# Shaping a minibinder against a Leeuwenhoekiella DUF1569 protein

The target is a DUF1569 domain-containing protein from Leeuwenhoekiella, possibly a single domain of it. Its site combines a helical patch rich in phenylalanine with neighboring loops and several histidines.

Target: MQSLFDQKAYNEIQQRVADLKQETTPLWGKMNAGQMLKHCQRPLEIAVYDKDFGLKSNFLIRAFFKKSMYNDRPFMKNMPTPKAFKITETVDFKHERDNLLKLIDAFYNLRDKEDWVPHPVFGKLTTEQWGKMQYKHLNHHLNQFKV

Starting 68-residue binder: DKFLSEEQKEQAREFLRFLARFDKKAARFYRRLERNLDNITVTELLSALRRQFKKSGLGGAYLGFHYQ

A model of the two together, with the target as the first chain:
């Protein structure tokens, strides 16, 4: 899996987000493009700001699914989303795109960080694992919207 | 090899209820396992789930439990 801490992967993801158009329809799921852009901010807000969304650690989730967050296997389509990450309201497409681009940049600037706070669900992650996790999630939803 | 703590049982119930909804073909298995949490060890629980995930084709699939 590519890491969002690699400059080539960072430049790729930034360009794909910038290329998204408001009217683009998804290949799967019920989110519109603006809602997807807001949804993608949630995992980055955890990494950049240590934001608390009320997610809880679970030893079985950690035992069985931690590695899947940064391995090479694609995410399944239409997977259940935590309630805290569901976006059902109307959103401003341009605002959410600009905000996502800022969060991706802020995350990339953490590329030399070694003192990560444990992930609220998965516990301790290395810098490489953080970078792979964020790339995998963004890549999944950008593919969902054909960019 | 230890039985589950009360906290681990609560976490296991939450996870098994999610699996029963997500992997519907094996829902009866997950519910049976939930009812028996007082009588299995951590190792037995992990082994039982690993075997069922292989049968269900989940061993290589990502479950985006918190990010989908």
């Amino acid at each position: 899996m590519q890491s969002l801490f690699d400059q080539k992967a960072y430049n790729e993801i930034q360009q794909r987000v910038a290329d998204l158009k408001q009217e683009t329809t998804p290949l799967w799921g019920k989110m519109n493009a603006g809602q997807m852009l807001k949804h993608c901010q949630r995992p980055l807000e955890i990494a950049v700001y240590d934001k608390d969304f009320g997610l809880k650690s679970n030893f079985l989730i950690r035992a069985f699914f931690k590695k899947s967050m940064y391995n090479d296997r694609p995410f399944m389509k239409n997977m259940p989303t935590p309630k805290a990450f569901k976006i059902t309201e109307t959103v401003d497409f341009k605002h959410e795109r600009d905000n996502l681009l800022k969060l991706i940049d802020a995350f990339y600037n953490l590329r030399d960080k070694e003192d990560w706070v444990p992930h609220p669900v998965f516990g301790k992650l290395t810098t490489e694992q953080w970078g792979k996790m964020q790339y995998k999630h963004l890549n999944h939803h950008l593919n969902q919207f054909k960019v | 090899d230890k039985f589950l703590s009360e906290e681990q049982k609560e976490q296991a119930r939450e996870f098994l209820r999610f699996l029963a909804r997500f992997d519907k073909k094996a829902a009866r298995f997950y519910r049976r396992l939930e009812r028996n949490l007082d009588n299995i060890t951590v190792t037995e629980l992990l082994s039982a789930l690993r075997r069922q995930f292989k049968k269900s084709g989940l061993g290589g699939a990502y479950l985006g439990f918190h990010y989908q």

Every structure and binding outcome here is predicted; none is measured. Each step mutates the baseline, the best binder so far, and its mutations carry forward only if it becomes the new baseline.

## The helices and C-terminal loop

Step 1 makes Leu45→Phe and Leu46→Val in helix 3, and Tyr67→Arg in the C-terminal loop. The originals pack against target Leu60, Phe64 and Phe122, respectively. Per the model, the set probably impairs recognition severely. Arg67 hydrogen-bonds to target His119, but binder Gln11 loses its bonds to target Asn58 and Phe59, which may outweigh that gain.

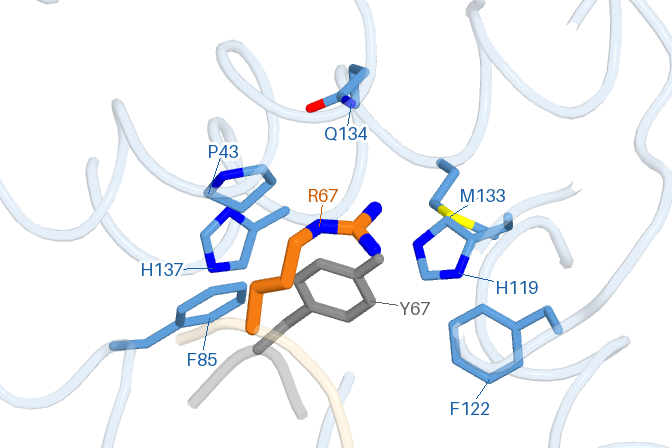
Tyr67→Arg near target His119, Phe122 and His137, with the old side chain gray, the new one orange and target residues blue. In every panel, a dashed line is a polar contact in that particular model; the discussion ignores those that don't recur across predictions.

Step 2 combines Phe15→Ile, Leu49→Phe, Gly60→Leu and Phe65→Val. Binder Phe15 spans target Leu60, Ile61 and Phe65; Leu49 meets target Leu60 and Phe64; binder Phe65 touches target Ile61. The combination is a predicted loss for binding. The pose shifts and the smaller Ile15 misses target Phe65, suggesting that a ring's reach matters here.

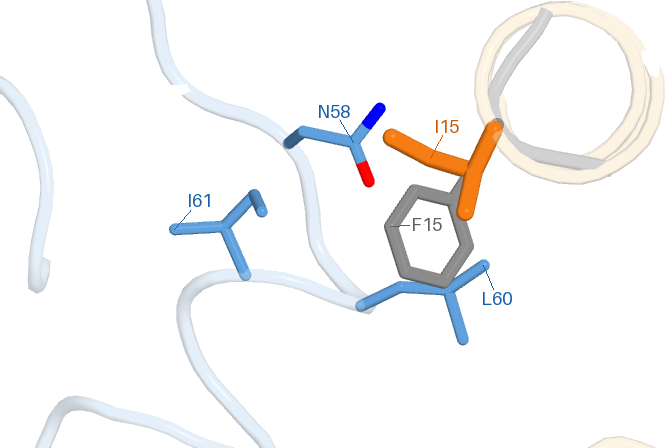
Phe15→Ile near target Asn58, Leu60 and Ile61, with the old binder laid onto the new pose.

Step 3 tries Phe15→Gln, Leu46→Met, Arg50→Val and Phe53→Tyr. The last three originals surround target Phe64, and Phe53 also reaches target Phe65. For this variant, predicted affinity declines. Gln15 keeps only target Leu60, and Tyr53 only Phe64. Polar groups likely suit this greasy patch poorly.

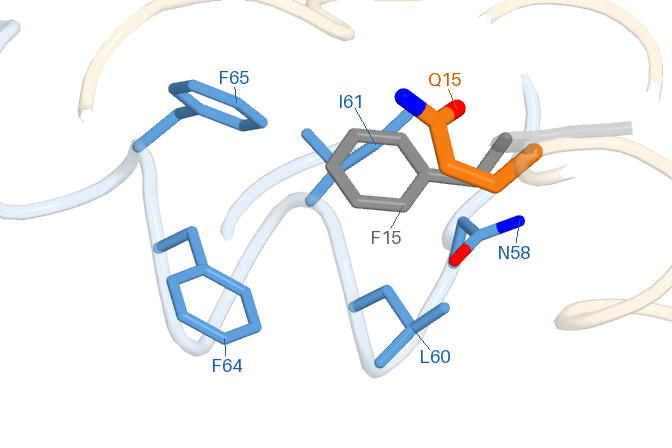
Phe15→Gln beside target Leu60, Ile61, Phe64 and Phe65.

Step 4 brings Glu14→Asp, Phe18→Tyr, Leu45→Arg and Leu63→Phe. The originals graze target Asn58 and pack on Pro80, Leu60 and Phe65, respectively. Together the mutations strongly disfavor binding in the model. Tyr18 keeps its partner and Phe63 adds target Met79, but Arg45 has no steady contact, so losing a hydrophobic side chain there is a plausible cause.

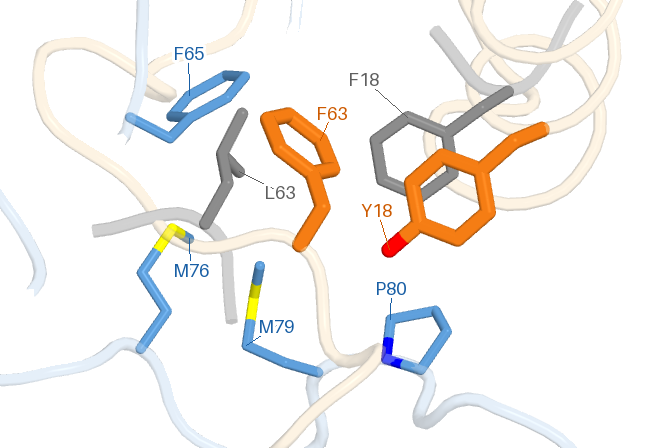
Leu63→Phe and Phe18→Tyr among target Phe65, Met76, Met79 and Pro80.

Step 5 makes Gln11→Ile, Ala12→Leu and Leu63→Val. Gln11 hydrogen-bonds to target Asn58 and the Phe59 backbone, Ala12 brushes target Leu60, and Leu63 leans on target Phe65. This binder is predicted to be a far weaker hit than the baseline. No reliable pose emerges, so contacts cannot explain the result, though isoleucine lacks glutamine's hydrogen-bonding amide.

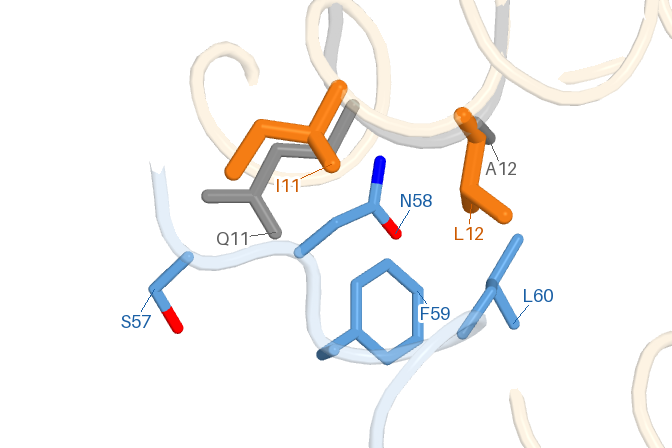
Gln11→Ile and Ala12→Leu near target Asn58, Phe59 and Leu60, with the variant laid onto the earlier pose.

## Around the target's Phe59 and Leu60

Step 6 tests Gln8→His, Val42→Ala and Leu49→Val. Gln8 rests on target Phe59, Val42 grazes it, and Leu49 bridges target Leu60 and Phe64. Per the model, recognition probably stays intact, and the baseline stands. His8 keeps its contact and Val49 retains target Phe64, while binder Leu46 picks up Leu60, perhaps compensating.

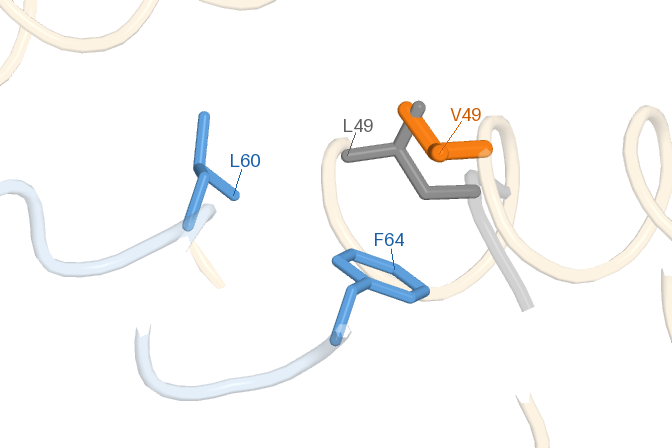
Leu49→Val beside target Leu60 and Phe64.

Step 7 introduces Glu14→Ser, Leu45→Ile and Phe65→His, replacing residues that skim target Asn58 and pack on Leu60 and Ile61, respectively. The set is binding-neutral in the prediction and is not kept. Ile45 preserves the hydrophobic contact. Ser14 and His65 have no steady partners, suggesting that their predecessors contribute little.

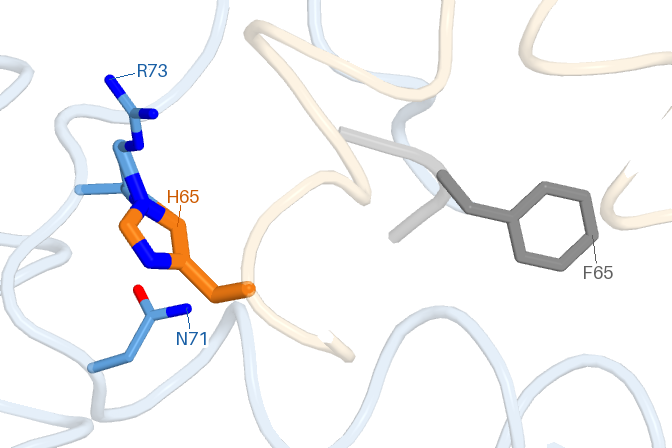
Phe65→His with target Asn71 and Arg73, the old binder laid onto the new pose.

Step 8 makes Ala12→Glu, Leu49→Ala, Tyr62→Val and Leu63→Phe. Ala12 and Tyr62 lie lightly against target Leu60 and Met76, while both leucines pack on the helical patch. Predicted affinity falls. In a shifted pose, Glu12 hydrogen-bonds to target Asn58, Phe59 and Leu60, but binder Gln11 loses most of its contacts. Ala49 seems too short to pack firmly.

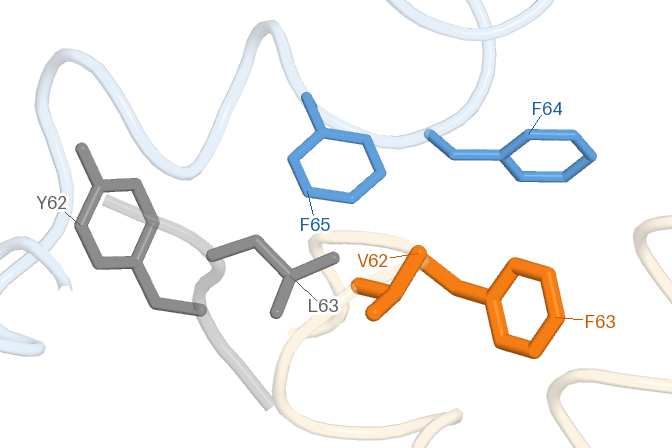
Tyr62→Val and Leu63→Phe near target Phe64 and Phe65, with the old binder laid onto the new pose.

Step 9 combines Gln11→His, Glu14→Arg, Phe53→Arg and Tyr62→Phe. Gln11 bonds to target Asn58 and Phe59, Phe53 covers target Phe64 and Phe65, and the other two make glancing contacts. These mutations heavily disfavor modelled binding. His11 forms neither hydrogen bond and Arg53 gives up target Phe65; Phe62 reaching that ring apparently does not compensate.

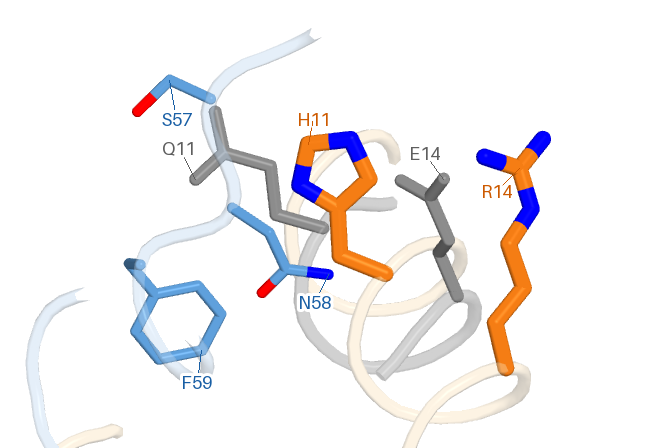
Gln11→His and Glu14→Arg near target Ser57, Asn58 and Phe59.

Step 10 tries Leu45→Lys, Phe53→Tyr and Tyr67→Glu, altering contacts with target Leu60, the Phe64–Phe65 pair and Phe122, respectively. The model rates this a much weaker hit. The pose moves, Lys45 only brushes its partner, and Tyr53 and Glu67 disengage. Added polarity at three hydrophobic contacts is the likely cost.

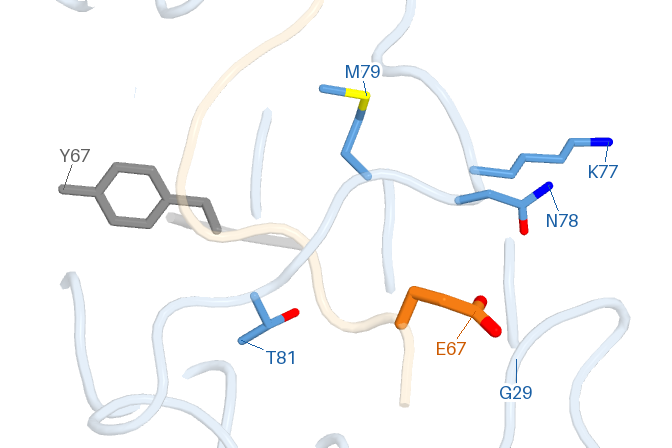
Tyr67→Glu near target Asn78, Met79 and Thr81, with the old binder laid onto the new pose.

Step 11 makes Gln11→Thr, Gly59→Glu and Ala61→Leu. Gln11 bonds to target Asn58 and Phe59, Gly59 has no steady partner, and Ala61 skims target Arg73. Per the model, recognition probably suffers greatly. The pose shifts and Leu61 finds target Met76. Thr11 still packs but loses both hydrogen bonds, perhaps for want of reach.

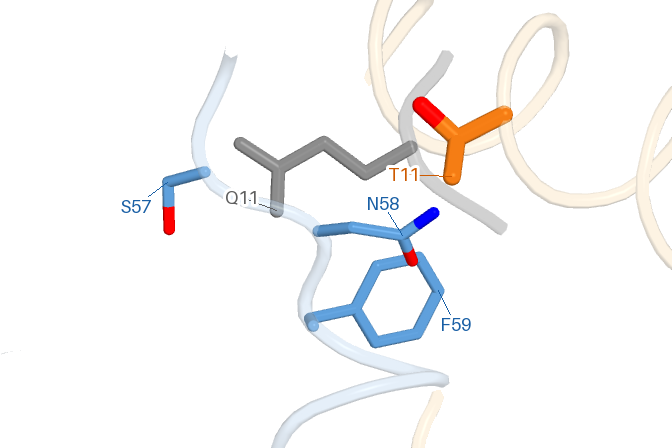
Gln11→Thr beside target Ser57, Asn58 and Phe59.

## The C-terminal loop and the helical patch

Step 12 brings Leu63→Val, Phe65→Tyr, His66→Gly and Tyr67→Ser. The originals touch one target residue each: Phe65, Ile61, Pro82 and Phe122. The set is a predicted gain for binding and becomes the baseline. Tyr65 now spans target Ile61, Pro82, Val121 and Phe122. The backbones of binder Tyr62, Val63, Gly66 and Ser67 hydrogen-bond to target Met76, Ser68, His39/His137 and Met79, respectively. Smaller side chains may let the loop lie closer. Val63 also appears in step 5, so its value is uncertain on its own.

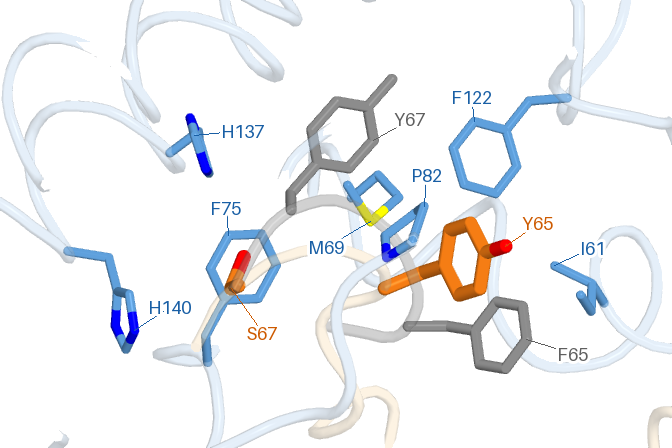
Tyr67→Ser and Phe65→Tyr among target Ile61, Phe75, Pro82 and Phe122, with the old binder laid onto the new pose.

Step 13 tests Ala12→Ser, Leu49→Ile, Gly59→Asp and Gly60→Pro. Leu49 packs on target Leu60 and Phe64; the others have faint contacts or none. Computed affinity improves, and all four carry forward. Ile49 keeps both partners, Pro60 meets target Phe65, and the binder's Gln68 backbone bonds to target His140, although two other loop bonds go. Proline may help by stiffening the loop.

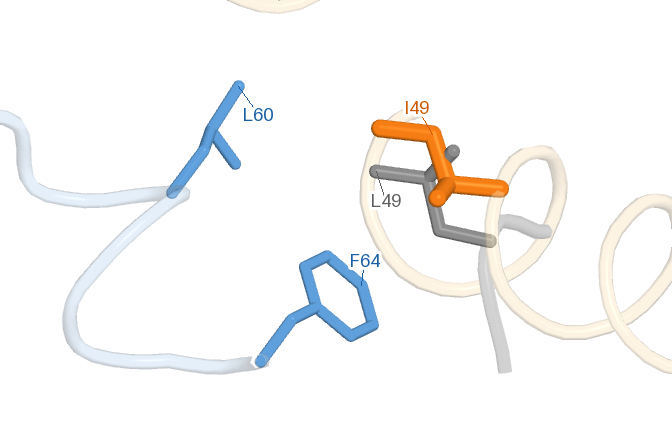
Leu49→Ile against target Leu60 and Phe64.

Step 14 makes Gln8→Glu, Phe22→Leu and Leu46→Lys. Gln8 touches target Phe59, Phe22 covers target Met76, Met79 and Pro80, and Leu46 meets target Phe64. The trio favors binding in the model and sets a new baseline. Lys46 stretches across target Phe59, Leu60 and Phe64, presumably using its long hydrocarbon stem, as binder Leu45 and Ile49 release Leu60. Leu22 drops target Met76, while binder Phe18 gains Met79 and Leu19 gains Phe65.

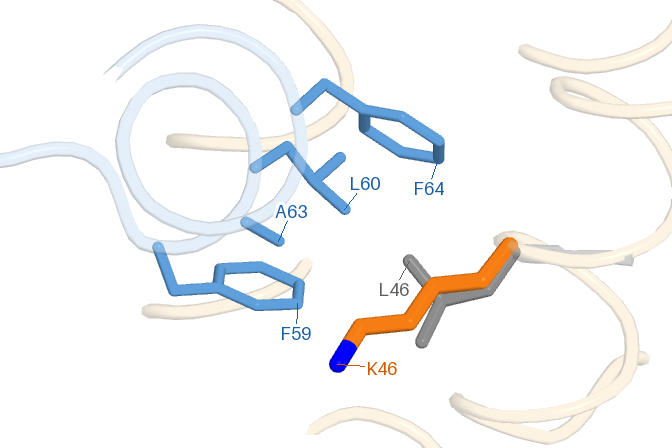
Leu46→Lys across target Phe59, Leu60, Ala63 and Phe64.

Step 15 combines Leu19→Pro, Phe53→Trp, Asp59→Asn and Gln68→Ala. Leu19 and Phe53 share target Phe65, and Asp59 is free. Gln68 packs on target Met31, His39 and Thr81, with backbone bonds to Trp28 and His140. This is a weaker predicted hit. Pro19 loses contact and may distort helix 1, Trp53 drops target Phe64, and Ala68 only grazes its surroundings.

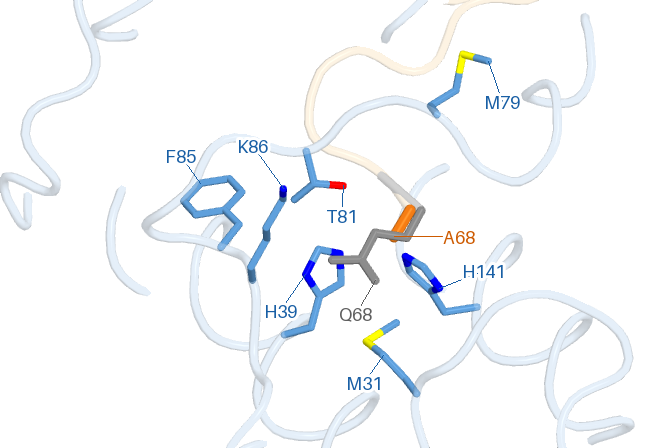
Gln68→Ala near target Met31, His39, Thr81 and His141.

Step 16 tries Lys46→Ile, Ala61→Gly, Tyr62→Gln and Gly64→Ala. Lys46 spans the helical patch, Ala61 bonds to target Asn71, Tyr62 lies on target Arg73, Pro74 and Met76, and Gly64 makes faint contacts. Per the model, recognition is probably badly impaired. Ile46 retains only target Phe64, and Gln62 packs only on Met76. New hydrogen bonds from Gln62 and Ser67, and Ala64's contacts with target Phe75 and Met79, apparently cannot replace the lost packing.

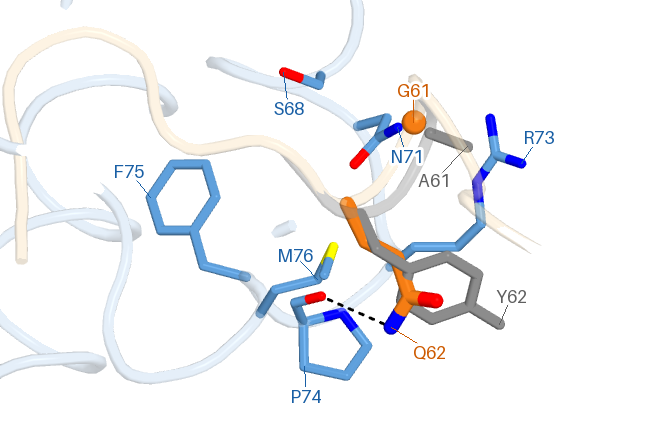
Tyr62→Gln and Ala61→Gly near target Asn71, Arg73, Pro74 and Met76.

Step 17 makes Gln11→Asn, Phe18→Met, Asp59→Glu and Gly66→Ala. Gln11 holds target Asn58 and Phe59, Phe18 covers target Phe65, Met79 and Pro80, Asp59 is free, and Gly66 bonds to target His39. The set is a computed loss for binding. Asn11 keeps its contacts and Ala66 gains some. However, Met18 drops target Met79, and binder Leu19, Phe53 and Pro60 leave target Phe65, which may explain the decline.

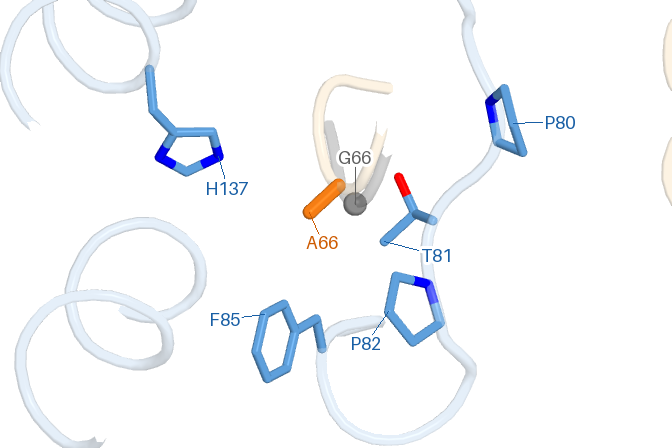
Gly66→Ala near target Pro80, Thr81, Phe85 and His137.

## The whole interface

The best design comes from step 14 and carries the mutations of steps 12, 13 and 14. It is predicted to bind far better than the start, with a confidently modelled interface.

Final binder: DKFLSEEEKEQSREFLRFLARLDKKAARFYRRLERNLDNITVTELKSAIRRQFKKSGLDPAYVGYGSQ

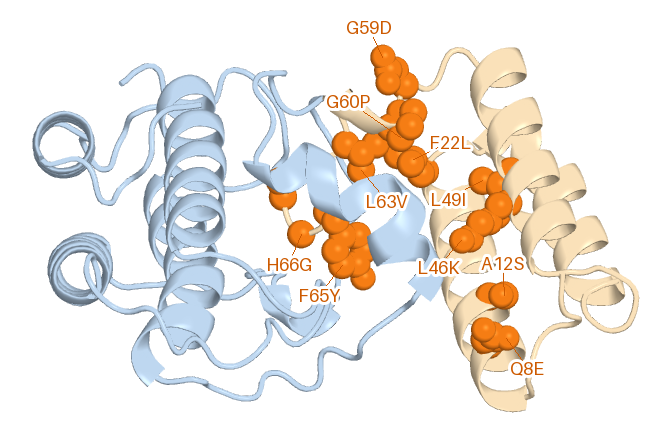
The final complex, target pale blue and binder pale orange, with side chains that differ from the start as orange spheres.

Mutations always come in groups, so single-position preferences are inferences. The predictions favor broad hydrophobic coverage of target Phe59, Leu60, Ile61, Phe64 and Phe65. On the binder, that means phenylalanine at 15 and 53, a medium aliphatic residue at 49, and long stems from Lys46 and Arg50. Binder Phe18 and Leu22 extend the coverage to target Met79 and Pro80, while Gln11 supplies hydrogen bonding at target Asn58 and Phe59.

In the binder's loop, the predictions favor Pro60, tyrosines at 62 and 65 for packing, compact residues at 63, 66 and 67 that leave room for backbone hydrogen bonds, and Gln68 against target Met31, His39 and Thr81. They argue against replacing Gln11 or Phe53, placing charge at 45 or 67, putting proline at 19, and trading hydrophobic packing for extra hydrogen bonds.